Designing a minibinder against a DCC family thiol-disulfide oxidoreductase

A leucine on a surface loop marked the centre of the binding site, with a phenylalanine nearby and a row of arginines on an adjoining helix. The target was a DCC family thiol-disulfide oxidoreductase from a Bacteroidota bacterium, and the binder was a helical protein of 93 residues. All structures and binding outcomes here were computed, and none was measured.

Target sequence: MAKIIKLKKNMVEDLTSPVVLYDGVCNFCNVLVNFIIRRDKQKMILFAPIQSREARMLLRSLDEPFVSLNTVYLIEDKKVYKRSTAVFKTIALLPYPWKIISYLSILPVNFTDSIYKIIAKHRYRLFGKKDEVVKPDEAVKERFITPG

Starting binder: MFEEFKKIFKKLHDVFNSPDFKKFNDVRIEFLKEYEKNIDKDKEKALEIFDEFLENLMSLINKYYDKYKDDPDFKKIEEALDELFELRKKLHQ

Predicted starting complex, target first:
């Protein structure tokens, strides 16, 4: 079961749960985060907005100093995964039948990243403009990394 | 919106004139130039330019973090980034 983890100076060494970093103003990202939260029955996965200081510190400590707002990140086992790879590896943590979607990762990463970039570029046209950041209710608030 | 950027950057006037933070100022100048060209013509492009500026600023902050993390002027740049992300939320509403 994932716990709320307050990120501190030694956060990489203390991090035991996978963390998804996402763009909080992106409606596509909010839909994806909500989908994952509802299907992660073991409550394994934590989430943080990419713009947060905690996310930036985490990426910096793992030798990822450049931060892209168009990129979804997964941090798992002290490794950083990006774009389509991050999405597929996150879905692979879900139970069946949802895990089956992660098998699309057998396709070449250049191809799946190209599709990812197209979706990310057109996200407002595909998913609308006036969306709010996912507002945690009390049932899902524990899944988000909060400032200490 | 252009005025809100000016307010944030005005707080950093002395910081941006410091030789230590010239690269940060260069990113700011390029952003203001490209944003002004596009804001009246293509708001979607202007928002992309703003996001690119934020990405470049974050990258510089991460690159120079160990060198300047205790510098009060660097902390002002970090605070300005937080303010810019709050402005970004308003622009996407």
């Amino acid at each position: 079961m994932a716990k709320i983890i307050k990120l501190k100076k030694n956060m990489v060494e203390d991090l035991t749960s996978p963390v998804v970093l996402y763009d909080g103003v992106c409606n596509f990202c909010n839909v994806l985060v909500n989908f994952i939260i509802r299907r992660d029955k073991q409550k394994m996965i934590l989430f943080a907005p990419i713009q947060s200081r905690e996310a930036r510190m985490l990426l910096r400590s793992l030798d990822e100093p450049f931060v892209s707002l168009n990129t979804v990140y997964l941090i798992e086992d002290k490794k950083v995964y990006k774009r389509s790879t991050a999405v597929f590896k996150t879905i692979a943590l879900l139970p069946y039948p949802w895990k089956i979607i992660s098998y699309l990762s057998i396709l070449p990463v250049n191809f799946t990243d190209s599709i990812y970039k197209i979706i990310a570029k057109h996200r407002y046209r595909l998913f609308g403009k006036k969306d709010e950041v996912v507002k945690p209710d009390e049932a899902v608030k524990e899944r988000f990394i909060t400032p200490g | 919106m252009f005025e809100e950027f000016k307010k944030i950057f005005k707080k950093l006037h002395d910081v941006f004139n410091s030789p230590d933070f010239k690269k940060f100022n260069d990113v700011r100048i390029e952003f203001l130039k490209e944003y002004e060209k596009n804001i009246d013509k293509d708001k979607e492009k202007a928002l992309e330019i703003f996001d690119e500026f934020l990405e470049n600023l974050m990258s510089l902050i991460n690159k120079y973090y160990d060198k300047y993390k205790d510098d009060p002027d660097f902390k002002k740049i970090e605070e300005a980034l937080d303010e810019l992300f709050e402005l970004r939320k308003k622009l996407h509403q």

In the starting model, D51, L54, E55 and M58 on binder helix 3 and F85 on helix 4 surrounded target L69. Binder N62 and Y65 met target R60, while binder D82 paired with target R53 and R56. Each trial was made from, and compared with, the best design so far, called the parent. All changes refer to binder residues.

Trial 1. E79D/R88D was predicted to be severely damaging. In the parent, E79 only grazed target R53, while R88 formed a salt bridge with target D23 and lay near target R123. The variant could not be placed reliably. An acid at position 88 may have been repelled by target D23, but this trial did not separate the two changes.

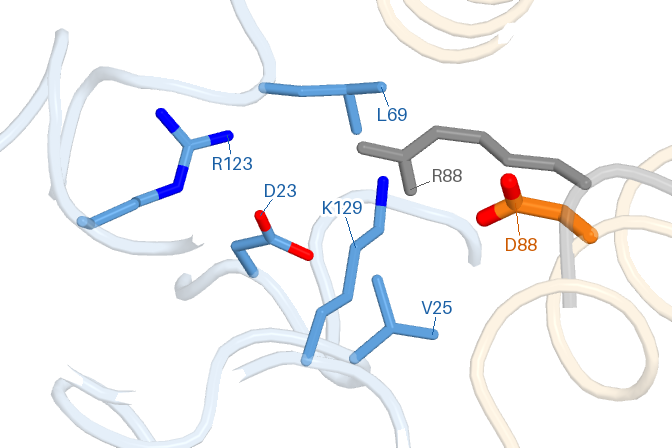
R88D near target D23, R123 and K129, with the old side chain gray, the new one orange and target residues blue. Each close-up shows one of several predicted models, with close polar atoms joined by dashes; the text goes by what most predictions agree on, which may be fewer bonds.

Trial 2. D82Y/F85Y was also predicted to be highly damaging, and gave no dependable binding pose. D82 had formed salt bridges with target R53 and R56, and F85 had rested against target Q51 and L69. Either the lost charge or the added bulk could have been responsible.

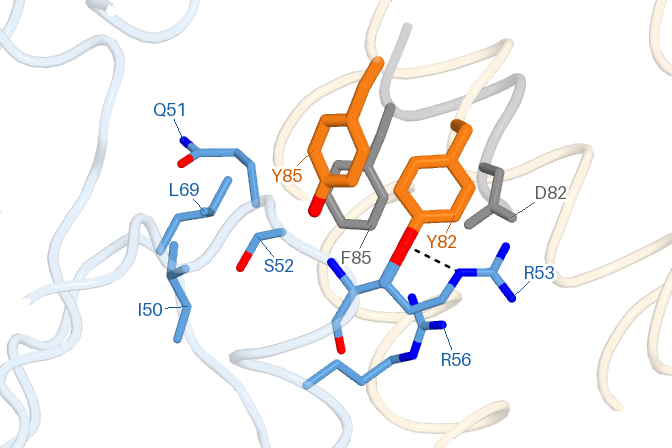
D82Y/F85Y beside target Q51, R53, R56 and L69.

Trial 3. E55D, a single change, was predicted to be severely damaging. E55 had lain along target F66, S68 and L69, hydrogen bonding to the backbone of that leucine. Aspartate kept the charge on a side chain one carbon shorter, yet no reliable complex emerged, which suggested that the placement of the charge mattered.

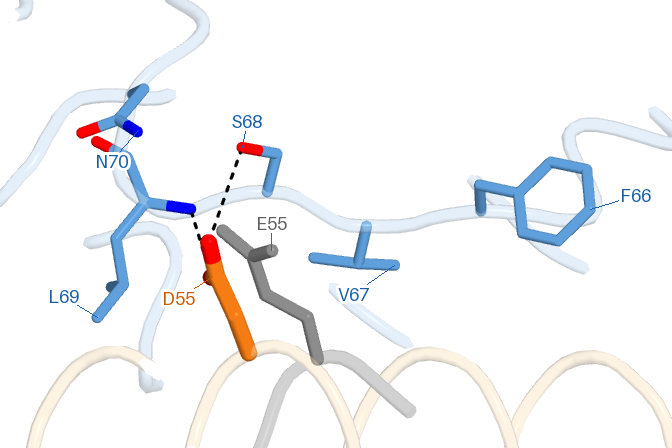
E55D at the target loop from F66 to N70.

Trial 4. K89A was predicted to be tolerated, with no clear gain, and was not kept. K89 had just brushed target V25, whereas A89 sat against target D131 and made a backbone hydrogen bond to target K129. Binder H92 exchanged target V25 for K129, and binder R88 lost its salt bridge with target D23. Gains and losses appeared to cancel.

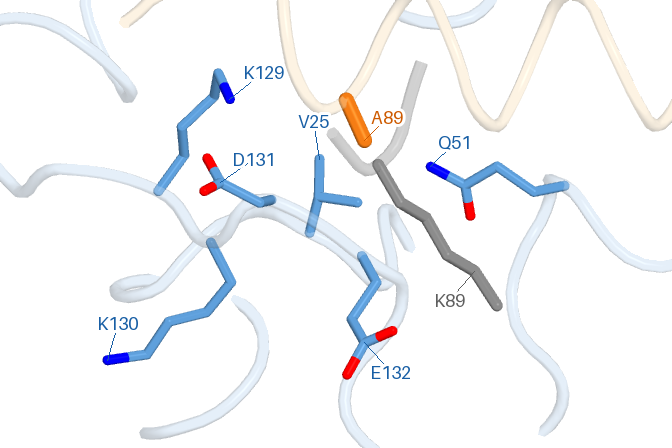
K89A with target V25, K129 and D131.

Trial 5. The prediction for Y65Q was damaging. Glutamine still touched target R60, as tyrosine had, but binder N62 lost its hydrogen bond to that arginine and binder D82 lost its salt bridge with target R56. New salt bridges from binder D66 to target R60 and from binder E78 to target R53 apparently did not compensate. The aromatic ring may have helped to organize this patch.

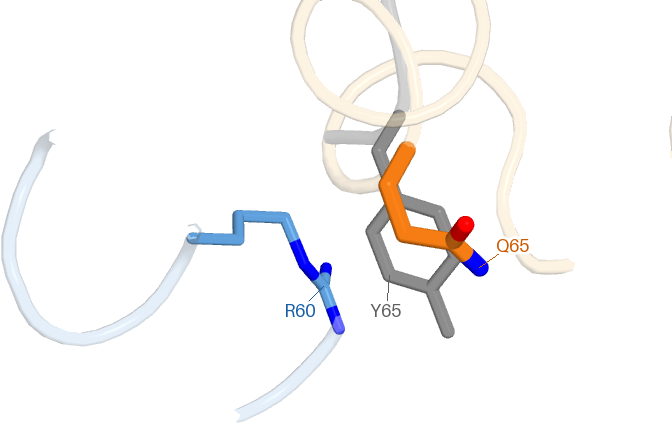
Y65Q next to target R60.

Trial 6. E55L/E78A was predicted to be strongly damaging, leaving the binder's position uncertain. A leucine side chain could not replace the hydrogen bond from E55 to the backbone of target L69. That seemed the likelier cause, since E78 had only skimmed target R53, although neither change was tested alone.

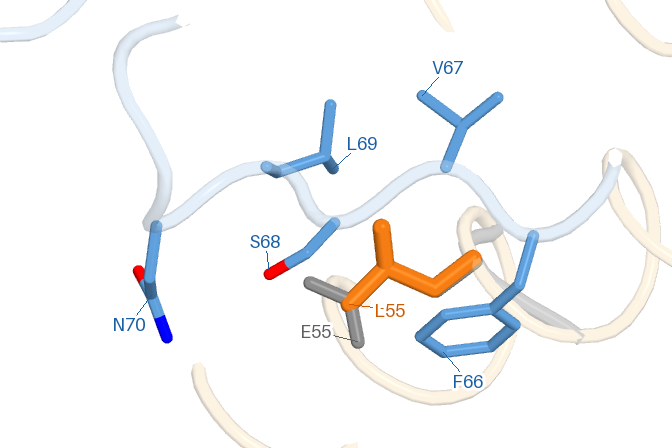
E55L laid onto the parent's pose, with target F66, S68 and L69.

Trial 7. K23L was modelled as tolerated but neutral, so the parent stayed. Neither lysine nor leucine at this helix 2 position made a lasting contact with the target.

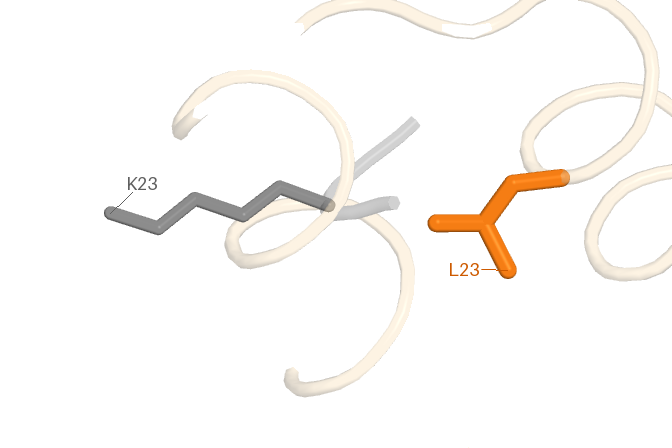
K23L, with the old binder laid onto the new pose and no target residue near enough to draw.

Trial 8. E79D/K89A was predicted to be advantageous and became the parent. D79 formed a salt bridge with target R53, which E79 had hardly reached. A89 again met target D131 and hydrogen bonded through its backbone to target K129. Binder R88 gave up target D23 and settled against target Y124, binder H92 left target V25 and Y124, and binder K69 approached the like charge of target K9. Because K89A alone had been neutral, the gain pointed to E79D, perhaps through better pairing with the arginine row. Whether it also needed A89 remained open.

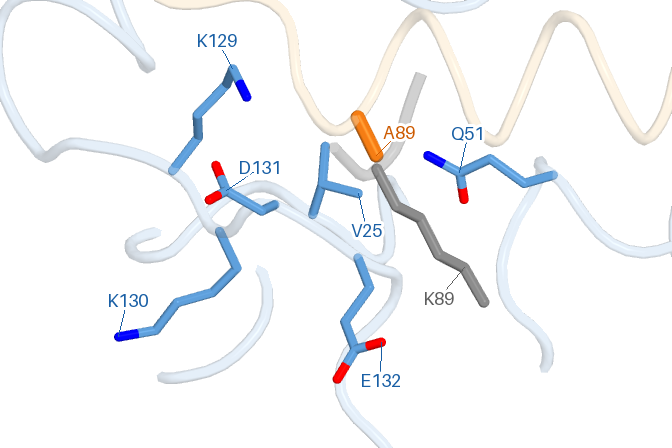
K89A among target V25, K129, D131 and E132.

Trial 9. N62Y/D79E was predicted to be highly damaging, and no trustworthy pose was found. N62 had hydrogen bonded to target R60 and the backbone of target P65, a polar niche that tyrosine was probably too large to fit. D79E also reverted the residue that had paired with target R53, so both changes may have contributed.

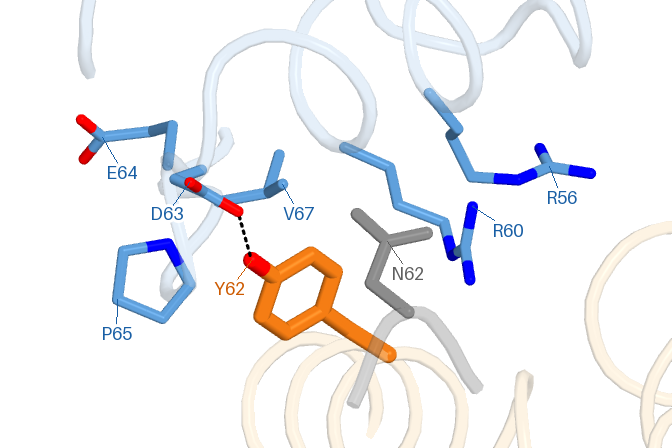
N62Y with target R56, R60 and P65.

Trial 10. E55S/F85L was predicted to be tolerated, roughly matching the parent, and was not carried forward. S55 kept the contact with target F66 and the hydrogen bond to the backbone of target L69, while L85 still touched target Q51. Neither packed against target L69 any longer. Binder S59 gained a hydrogen bond to the backbone of target V67, and binder R88 lost one to target Y124. Hydrogen bonds to the loop backbone may have offset the reduced packing.

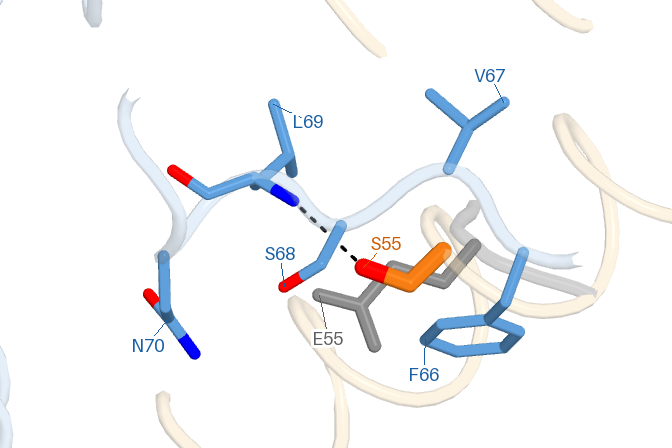
E55S alongside target F66, V67 and L69.

Trial 11. E55D, repeated on the newer parent, was again predicted to be severely damaging. The contacts of E55 with target F66, S68 and L69 gave way to an unresolved pose. Since serine had been accepted alongside F85L, shortness alone was an unlikely explanation. A charge held close to the binder helix may have suited the loop poorly.

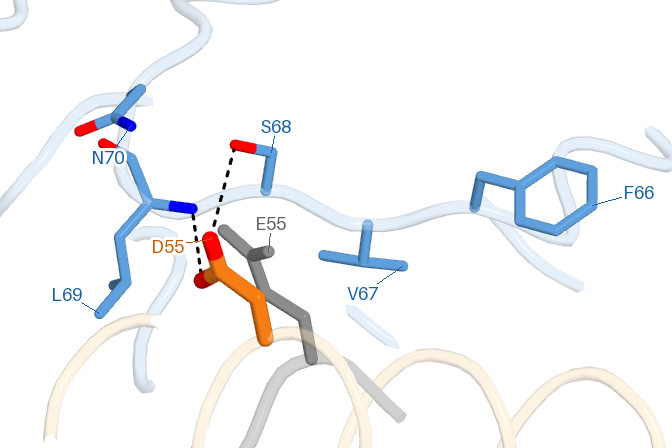
E55D facing target F66, S68 and L69.

Trial 12. A89E came out as strongly damaging in the prediction. Glutamate lost the contacts that alanine had made with target K129 and D131, and only grazed target V25. Binder R88 returned from target Y124 to D23. A larger, acidic side chain was plausibly unwelcome beside target D131 and E132.

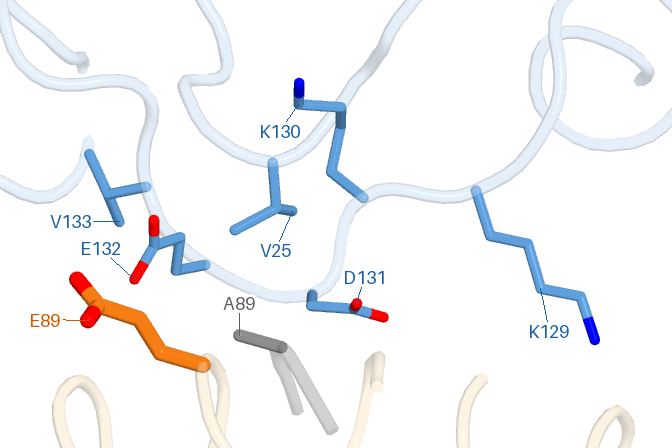
A89E near target V25, K129, D131 and E132.

Trial 13. E44M/A89L was predicted to be highly damaging, with no reliable placement of the binder. Methionine could not keep the salt bridge from E44 to target R125, and leucine may have crowded the spot where A89 met target K129 and D131. The two effects could not be told apart.

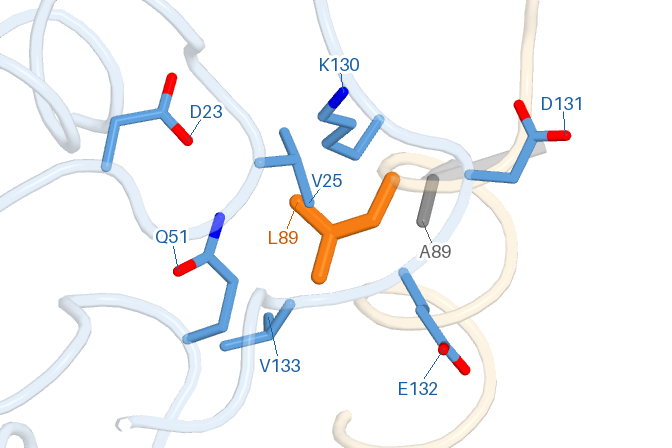
A89L laid onto the parent's pose, with target V25, D131 and V133.

Trial 14. For E55D/A89K, the predicted effect was severely damaging. This time D55 was placed at the loop, where it hydrogen bonded to target S68 and the backbone of target L69 but no longer packed against that leucine. K89 lacked the backbone hydrogen bond to target K129 and only skimmed target V25, D131 and V133. Binder R88 again traded target Y124 for D23. E55D had been very costly alone, so the share of A89K was unclear.

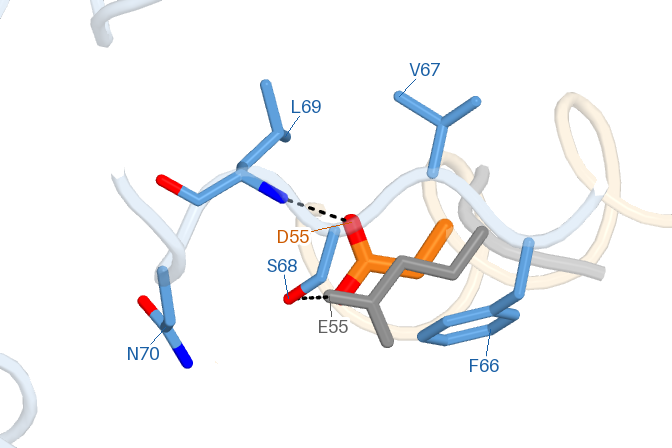
E55D with target F66, S68, L69 and N70.

Trial 15. R28K was predicted to be advantageous and was carried forward. Neither residue at this helix 2 position had a steady contact with the target, so direct contacts did not explain the gain. Elsewhere, binder S59 gained a hydrogen bond to the backbone of target V67, and binder Q93 came to rest on target Y124. Binder R88 lost its contact with target L69 and its hydrogen bond to target Y124, and lay near target K129 instead of R123.

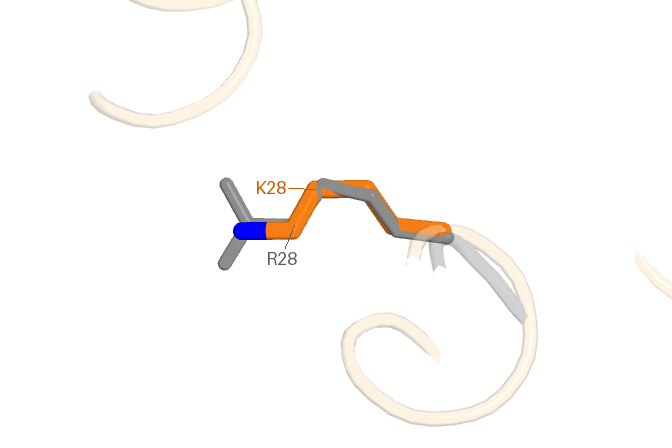
R28K, with no target residue close enough to show.

Trial 16. R88L was predicted to be severely damaging and yielded no dependable complex. The contacts did not account for this, as R88 in the parent was notable only for lying near the like charge of target K129. A long, polar side chain may have suited these charged surroundings better than leucine.

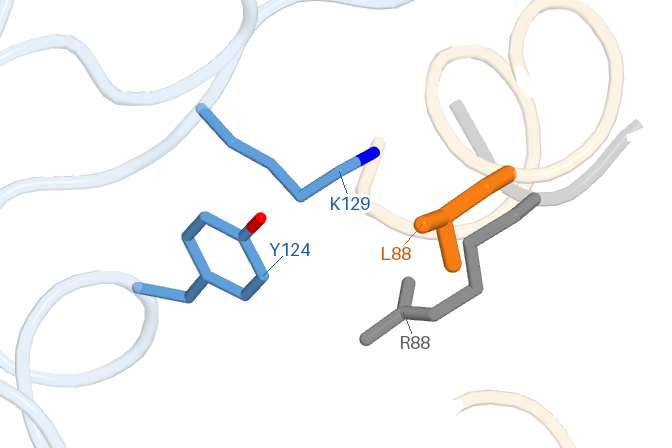
R88L laid onto the parent's pose, with target Y124 and K129.

Trial 17. E55W/S59I was predicted to be strongly damaging, and the binder found no convincing position. E55 and S59 had both touched target F66 and had hydrogen bonded to the backbones of target L69 and V67, respectively. The bulkier, hydrophobic pair probably could not reproduce that polar fit.

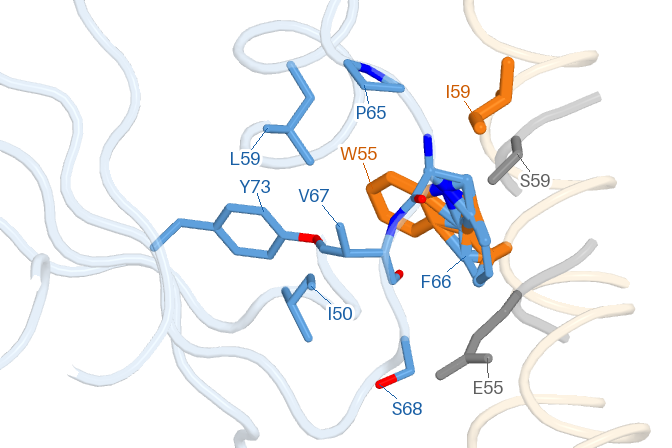
E55W/S59I beside target P65, F66, V67 and S68.

The best design came from trial 15 and carried R28K/E79D/K89A. Together these changes were predicted to be highly advantageous over the start, and the interface was modelled with confidence.

Final binder: MFEEFKKIFKKLHDVFNSPDFKKFNDVKIEFLKEYEKNIDKDKEKALEIFDEFLENLMSLINKYYDKYKDDPDFKKIEDALDELFELRAKLHQ

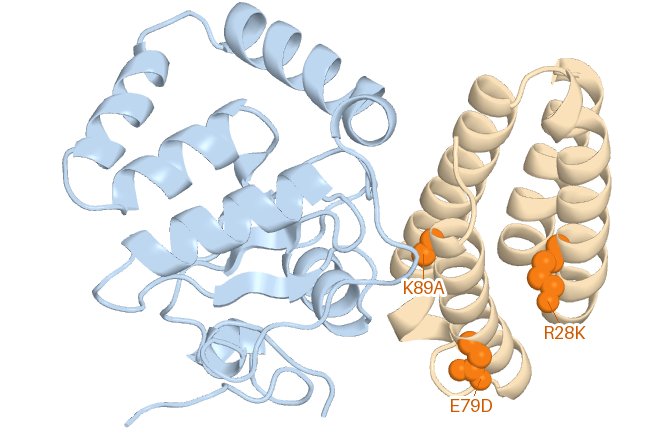
The final complex, with the target pale blue, the binder pale orange and the side chains that differ from the start as orange spheres.

Overall, the predictions favored a binder that enclosed target L69 with D51, L54, E55, M58 and F85 and offered hydrogen bonds to that loop's backbone from positions 55 and 59. Glutamate suited position 55, and serine was tolerated there together with leucine at 85. Against the target's arginines, they favored binder D79 and D82 facing target R53 and R56, and binder N62 and Y65 at target R60. Elsewhere, the preferred design kept binder E44 opposite target R125, arginine at 88, and a small alanine at 89 beside target K129 and D131.

The clearest changes to avoid were E55D, R88L, A89E and, less severely, Y65Q, each predicted to be damaging alone. Bulky or hydrophobic replacements at binder positions 44, 55, 59, 62, 82 and 89 were also disfavored, though they were tested only in pairs of changes.